Side-chain requirements for a minibinder against a YhcH/YjgK/YiaL family protein

The site on this YhcH/YjgK/YiaL family protein from Oscillospiraceae posed a problem of mixed chemistry. Its strands and loops placed hydrophobic side chains among acidic and basic ones, so a binder had to cover nonpolar surface without stranding nearby charges. All structures were models, and computation rather than measurement decided whether a mutation strengthened, weakened or preserved binding.

Target sequence: MIVDVLKNMDLYLGLHAAFPQVKDWVEIRGDRPEGLYELGNDNYLIVREGETRDPTSLFEAHDRYIDFEVMMKGAERTEWAPRSDLYMTDAVDPVKDIGFFRGNGDGIDIVAGMFYIYFPQDAHKNNCHTQSIGSCDFRKYIFKLRADQVISSHS

Starting design, an 83-residue minibinder: MTLEEVYDEEGVDAARKVAVRMLANKPRYKGFPQFKEAVAIAKAGGLSESLKNYDKMSYEERIAFLEKVADIVEAKYKELKAQ

Predicted complex (target, then binder):
Amino acid sequence: MIVDVLKNMDLYLGLHAAFPQVKDWVEIRGDRPEGLYELGNDNYLIVREGETRDPTSLFEAHDRYIDFEVMMKGAERTEWAPRSDLYMTDAVDPVKDIGFFRGNGDGIDIVAGMFYIYFPQDAHKNNCHTQSIGSCDFRKYIFKLRADQVISSHS
Amino acid sequence: MTLEEVYDEEGVDAARKVAVRMLANKPRYKGFPQFKEAVAIAKAGGLSESLKNYDKMSYEERIAFLEKVADIVEAKYKELKAQ
Repeated sequence: MIVDVLKNMDLYLGLHAAFPQVKDWVEIRGDRPEGLYELGNDNYLIVREGETRDPTSLFEAHDRYIDFEVMMKGAERTEWAPRSDLYMTDAVDPVKDIGFFRGNGDGIDIVAGMFYIYFPQDAHKNNCHTQSIGSCDFRKYIFKLRADQVISSHS
Repeated sequence: MTLEEVYDEEGVDAARKVAVRMLANKPRYKGFPQFKEAVAIAKAGGLSESLKNYDKMSYEERIAFLEKVADIVEAKYKELKAQ
């Protein structure tokens, strides 16, 4: 997992073919309506507004997609664990790209101006009530990026 | 944002992909205007019963259903632009 502030995004641009495109989208001013936006190369963006909730009983993880989430307004708590430390209750569904996992993890509050990146090894619970202020409205960009487009240095 | 706006801005391939993503994981996308449009188009194309039964389908049946959704959305927007 990666958690950082948007000011530091340039440190990560070399990790994935689509991360420069993420930066371009985040830096575009003005509101885009809620919905799905195709980014090309089987990548897409979800623009979502919502309200935080109690954590779900299970963690989720994905096999085919990375979650690059940028908090645009408000806050949420995200809970994380390595999926290898958890008990798999439901295998990843190959159509929905979601599996479910039971166990314990660690939480962090994500505020406007922050982002986090969850890879296939990262199990998570998102949209949780914050520890600092409890229930909160939020607006975030959720970039769903193909895990097979990660840039690896090897010969 | 609506599905028709996706078609107008990005073309038919983007619109059909958005519709497929919406209907492949319906609980995640309820409340989006694009989702409501995708459901309406699928029903108009004769897929109402398949929509109701989707979560009970096998992997192969779900793939076949989503391919039909893509075809119906593509046909709808190609017909609209022929005028």

Each candidate mutated the binder and was compared with the working design, the best obtained up to that point.

The first candidate was M1R/A14I/F32Y. Binder M1 had lain against target Y37 and made a backbone hydrogen bond with target E34, A14 had touched target E38, and F32 had covered target G35, I46 and R48. Here the mutations sharply lowered predicted binding. No reliable pose emerged, and the loss could not be assigned to any one change.

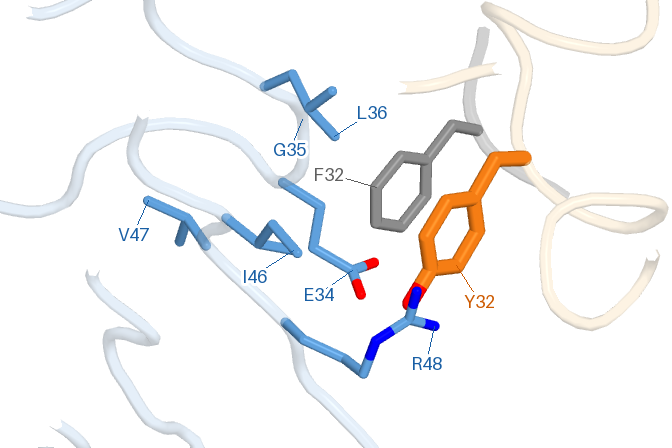
F32Y is laid onto the earlier pose near target G35, I46 and R48, with the old side chain gray, the new one orange and target residues blue. Here and below, any dashes link polar atoms that lie close in one sampled model; the description keeps to bonds found in a majority of the models.

M1V/R28A/L80Y changed M1 again, along with loop residue R28, whose backbone bonded to target R48, and L80, which had no stable target contact. It was expected to come out far behind the working design. The complex could not be modelled with confidence, leaving the cause unresolved.

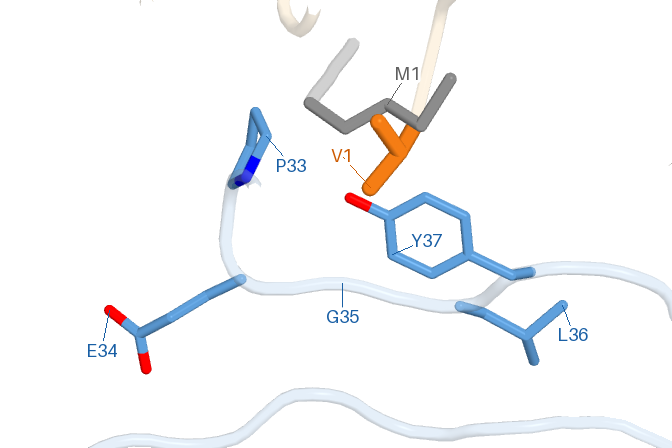
M1V is shown beside target E34 and Y37.

In R21M/Y29R/F32Y, the aromatic loop residues F32 and Y29 were replaced, the latter having rested on target L36 and I46. So was R21 in helix 2, which had leaned on target L36 and Y44, formed salt bridges with target E38 and D42, and hydrogen-bonded to target Y65. The combination seemed to hurt predicted binding severely. Methionine kept the packing but none of the polar bonds, R29 only grazed target Y44 and I46, and both Y32 and the R28 backbone lost target R48. Reduced charge pairing and poorer hydrophobic cover probably both contributed.

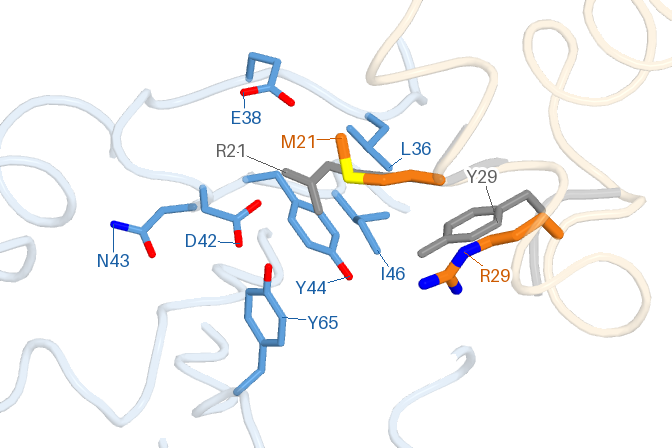
R21M and Y29R are shown with target L36, E38, D42, Y44, I46 and Y65.

K17R altered a helix 2 lysine that lay against target E38. The binder was predicted to engage the target about as before. Arginine kept the same contact and charge, suggesting that either long basic side chain served. The working design was retained.

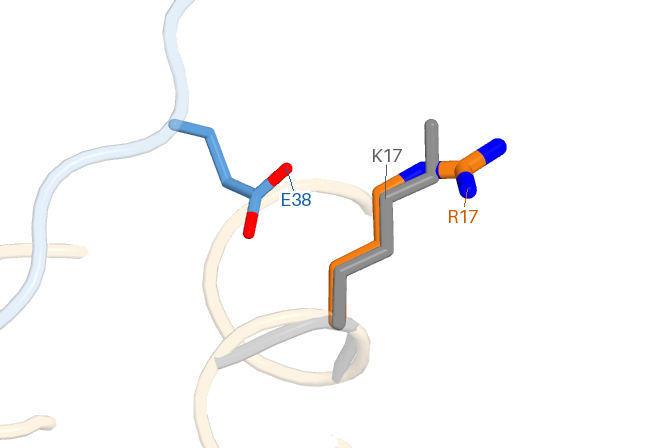
K17R is shown beside target E38.

Y54E/D55N/Y59I addressed the binder's contacts with a target loop. Y54 had brushed target V95 and K96, D55 had formed a salt bridge with that lysine, and Y59 had sat on target P94 and V95. These mutations left predicted binding roughly where it was and were not kept. E54 and N55 made no lasting contact, while I59 preserved the packing. The salt bridge appeared dispensable, and an aliphatic side chain seemed adequate at position 59.

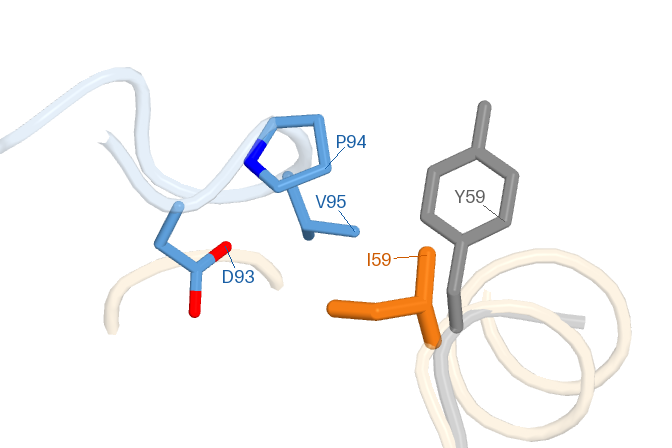
Y59I is shown with target D93, P94 and V95.

R28E reversed the charge of the residue whose backbone bonded to target R48. Here a single mutation greatly lowered predicted binding, and no credible pose remained. Loss of a backbone bond would not follow directly from changing the side chain, so altered electrostatics or loop shape was a possible cause.

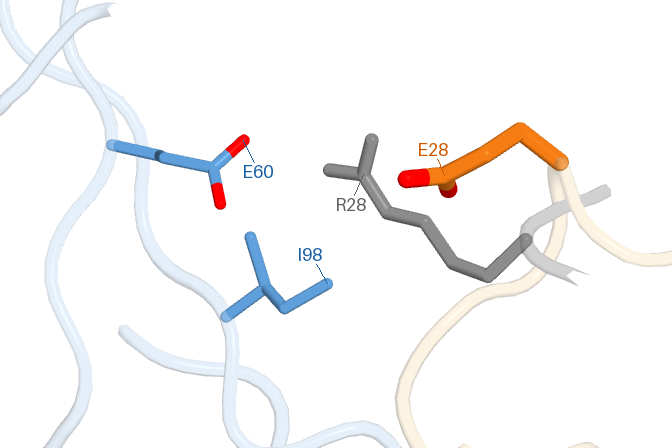
R28E is laid onto the earlier pose near target E60 and I98.

Q34N shortened a helix 3 glutamine that contacted target G35 and hydrogen-bonded to the backbone of target L36. The candidate was expected to fall far behind the working design, and its placement was uncertain. Asparagine offers the same amide on a chain one methylene shorter, suggesting that reach to the target strand mattered.

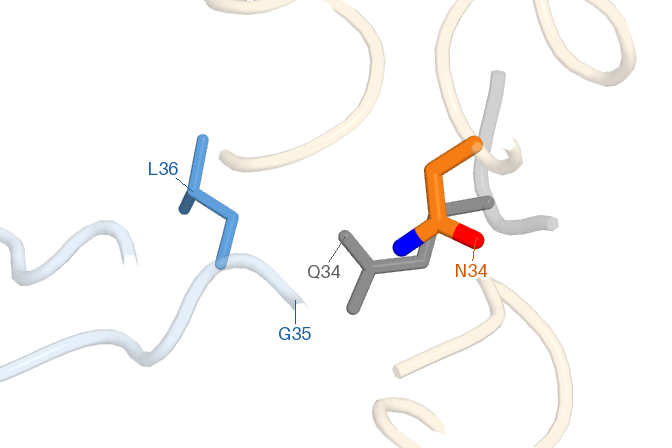
Q34N is shown beside target G35 and L36.

R21K/Q34Y/D55E changed the arginine paired with target E38 and D42, the glutamine bonded to target L36, and the aspartate paired with target K96. It seemed very damaging to predicted binding, with no dependable pose. The charges were conserved, so side-chain geometry was a likely cause, although no mutation could be singled out.

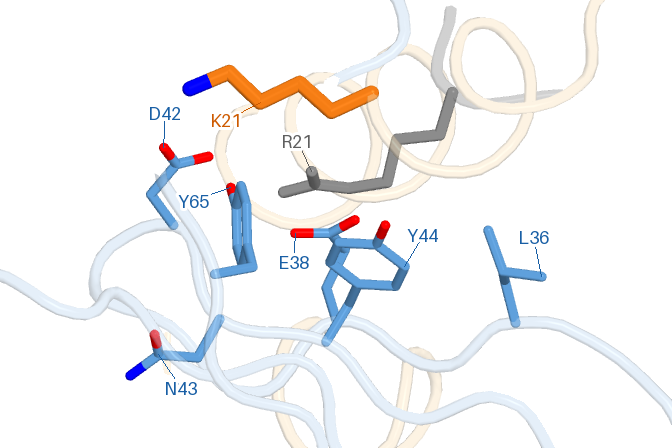
R21K is laid onto the earlier pose near target E38, D42, Y44 and Y65.

M1L/R21K/F32K paired the same lysine substitution with changes to the residues covering target Y37 and target G35, I46 and R48. The binder was predicted to engage the target much less readily, and no pose was convincing. Placing lysine over a largely nonpolar patch beside target R48 was one plausible liability among several.

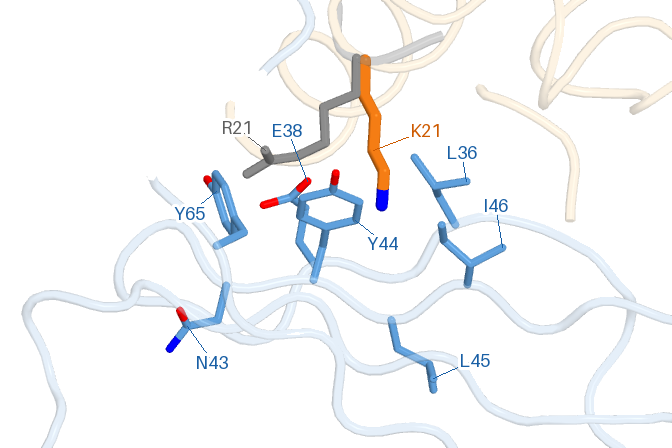
R21K is laid onto the earlier pose near target L36, E38, Y44 and Y65.

M22V replaced a helix 2 methionine that rested on target L36. It shifted predicted binding favorably and was adopted into the working design. Valine kept that contact, and binder I63 now reached target V95. The smaller, less flexible side chain may have let the helices seat more closely.

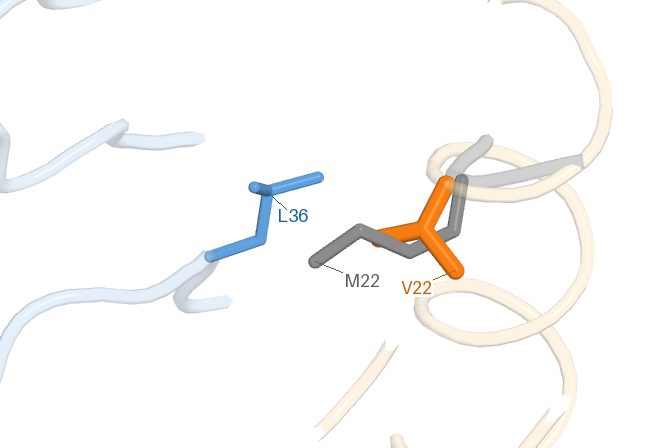
M22V is shown beside target L36.

R28E was then tried in this new background, where R28 formed a salt bridge with target E60 as well as its backbone bond to target R48. Here too predicted binding fell steeply, without a trustworthy pose. Repulsion between the new glutamate and target E60 could account for both results with this mutation.

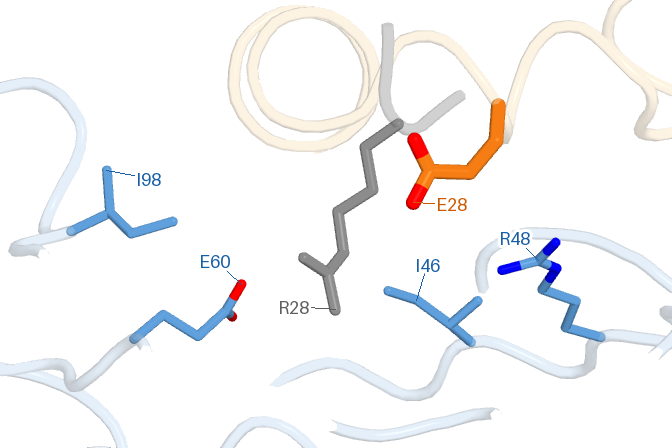
R28E is shown with target I46, R48, E60 and I98.

Y29I removed the ring that spanned target L36 and I46. It was expected to rank far below the working design. Isoleucine reached only I46, and binder F32 also lost target L36, along with other contact losses at binder A14 and N25. Hydrophobicity alone apparently could not replace the ring's breadth.

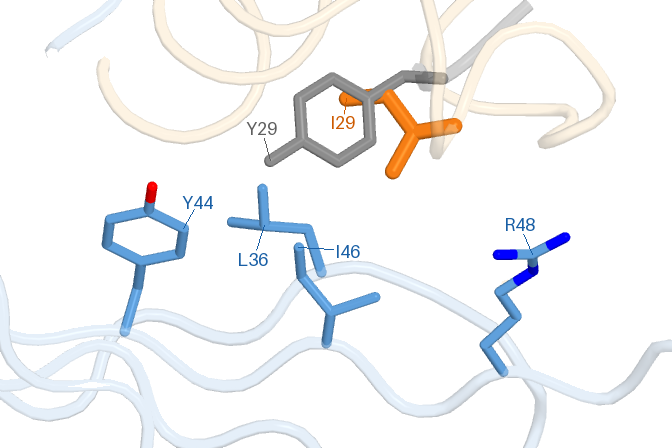
Y29I is shown with target L36, Y44, I46 and R48.

P33K/G45A/R62Q changed two helix 3 residues with no stable target contact, together with R62, which paired with target D93 and lay against target V95. The set seemed to help predicted binding and was carried forward. K33 and A45 stayed clear of the target, Q62 only skimmed target V95, and binder N25 lost target K96, so the contacts did not explain the gain. Replacing proline and glycine might have steadied the helix, but no mutation was tested alone.

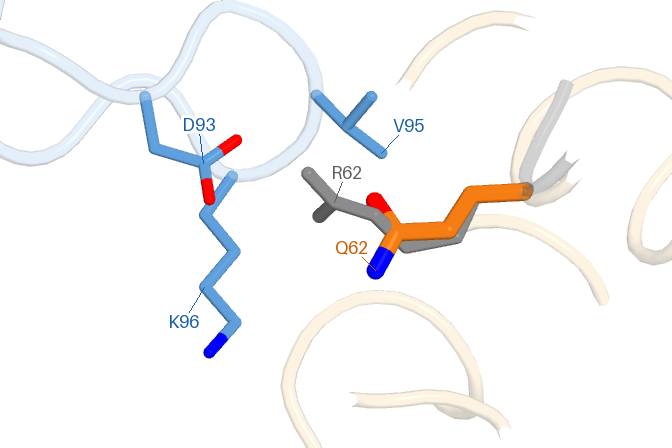
R62Q is shown with target D93, V95 and K96.

R21D/R28I/F32Y altered R21, still paired with target E38 and D42, and R28, now near the like charges of target R48 and K144. It also altered F32, which by then covered target E34, G35, L36, I46 and R48. The binder was predicted to associate far less readily, and its pose was unresolved. Aspartate facing acidic residues was a likely, though unisolated, cause.

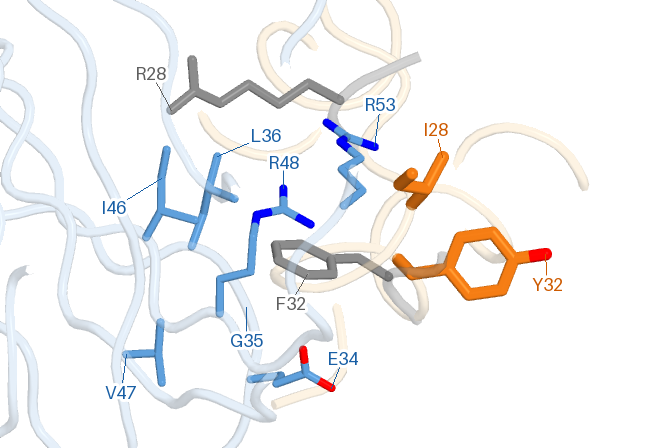
F32Y and R28I are laid onto the earlier pose near target G35, L36, I46 and R48.

Y29F removed only the hydroxyl from the ring over target L36 and I46. It left predicted binding about where it was and was not adopted. Phenylalanine kept both contacts. Together with the isoleucine result, this suggested that the ring mattered and its hydroxyl did not.

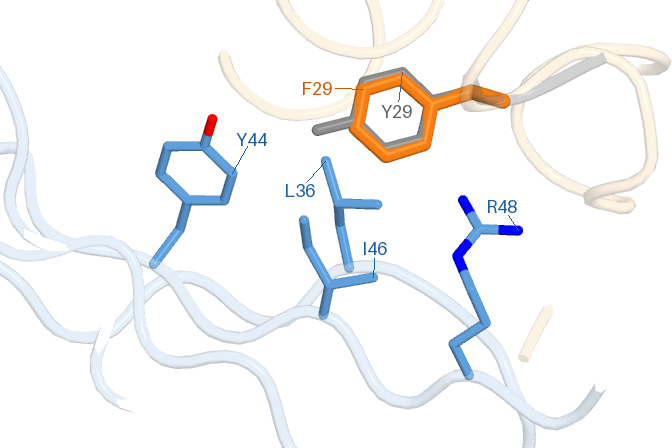
Y29F is shown with target L36, Y44, I46 and R48.

R21K/A24G/R28Q replaced the arginines at target E38 and D42 and at target R48, plus an alanine that grazed target V95 and K96. Here predicted binding dropped sharply. K21 retained target E38 and Y44 but lost L36, D42 and Y65, while G24 made no stable contact and Q28 kept the backbone bond. Lysine probably could not reproduce the spread of bonds made by a guanidinium group, though the other mutations may have contributed.

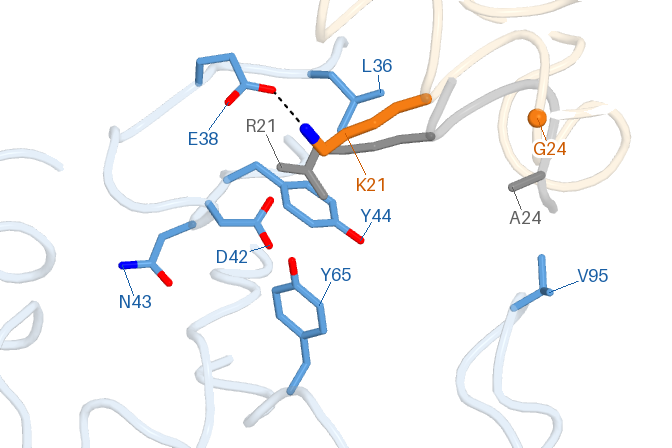
R21K and A24G are shown with target E38, D42, Y44, Y65 and V95.

The best design overall was M22V/P33K/G45A/R62Q, which had a confidently modelled interface and was predicted to bind far better than the starting design.

Final sequence: MTLEEVYDEEGVDAARKVAVRVLANKPRYKGFKQFKEAVAIAKAAGLSESLKNYDKMSYEEQIAFLEKVADIVEAKYKELKAQ

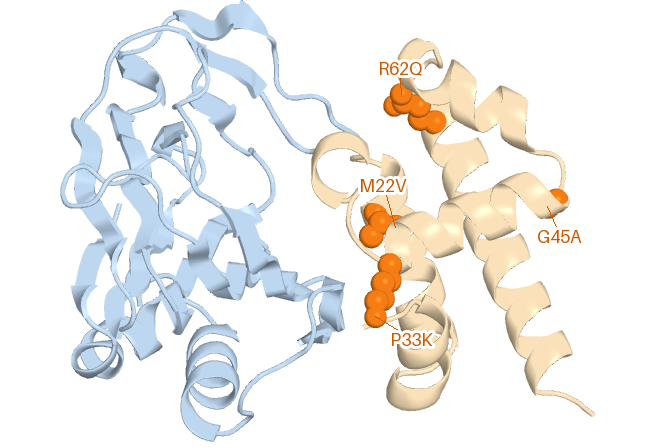
The whole final complex is shown with the target pale blue, the binder pale orange and the side chains that differ from the start as orange spheres.

Taken together, the predictions favored close coverage of target G35, L36 and I46, with valine at binder position 22, an aromatic ring at 29 and glutamine at 34 to reach the strand backbone. They also favored keeping binder R21 against target E38, D42 and Y65, and binder F32 over the hydrophobic patch, although these positions, like M1, were only changed in combination. Arginine remained the preferred residue at 28, despite its basic neighbors on the target. Position 17 accepted lysine or arginine, 59 accepted tyrosine or isoleucine over target P94 and V95, and salt bridges to target D93 and K96 appeared unnecessary. The changes most clearly disfavored were glutamate at 28, isoleucine in place of the ring at 29, and a shortened amide at 34.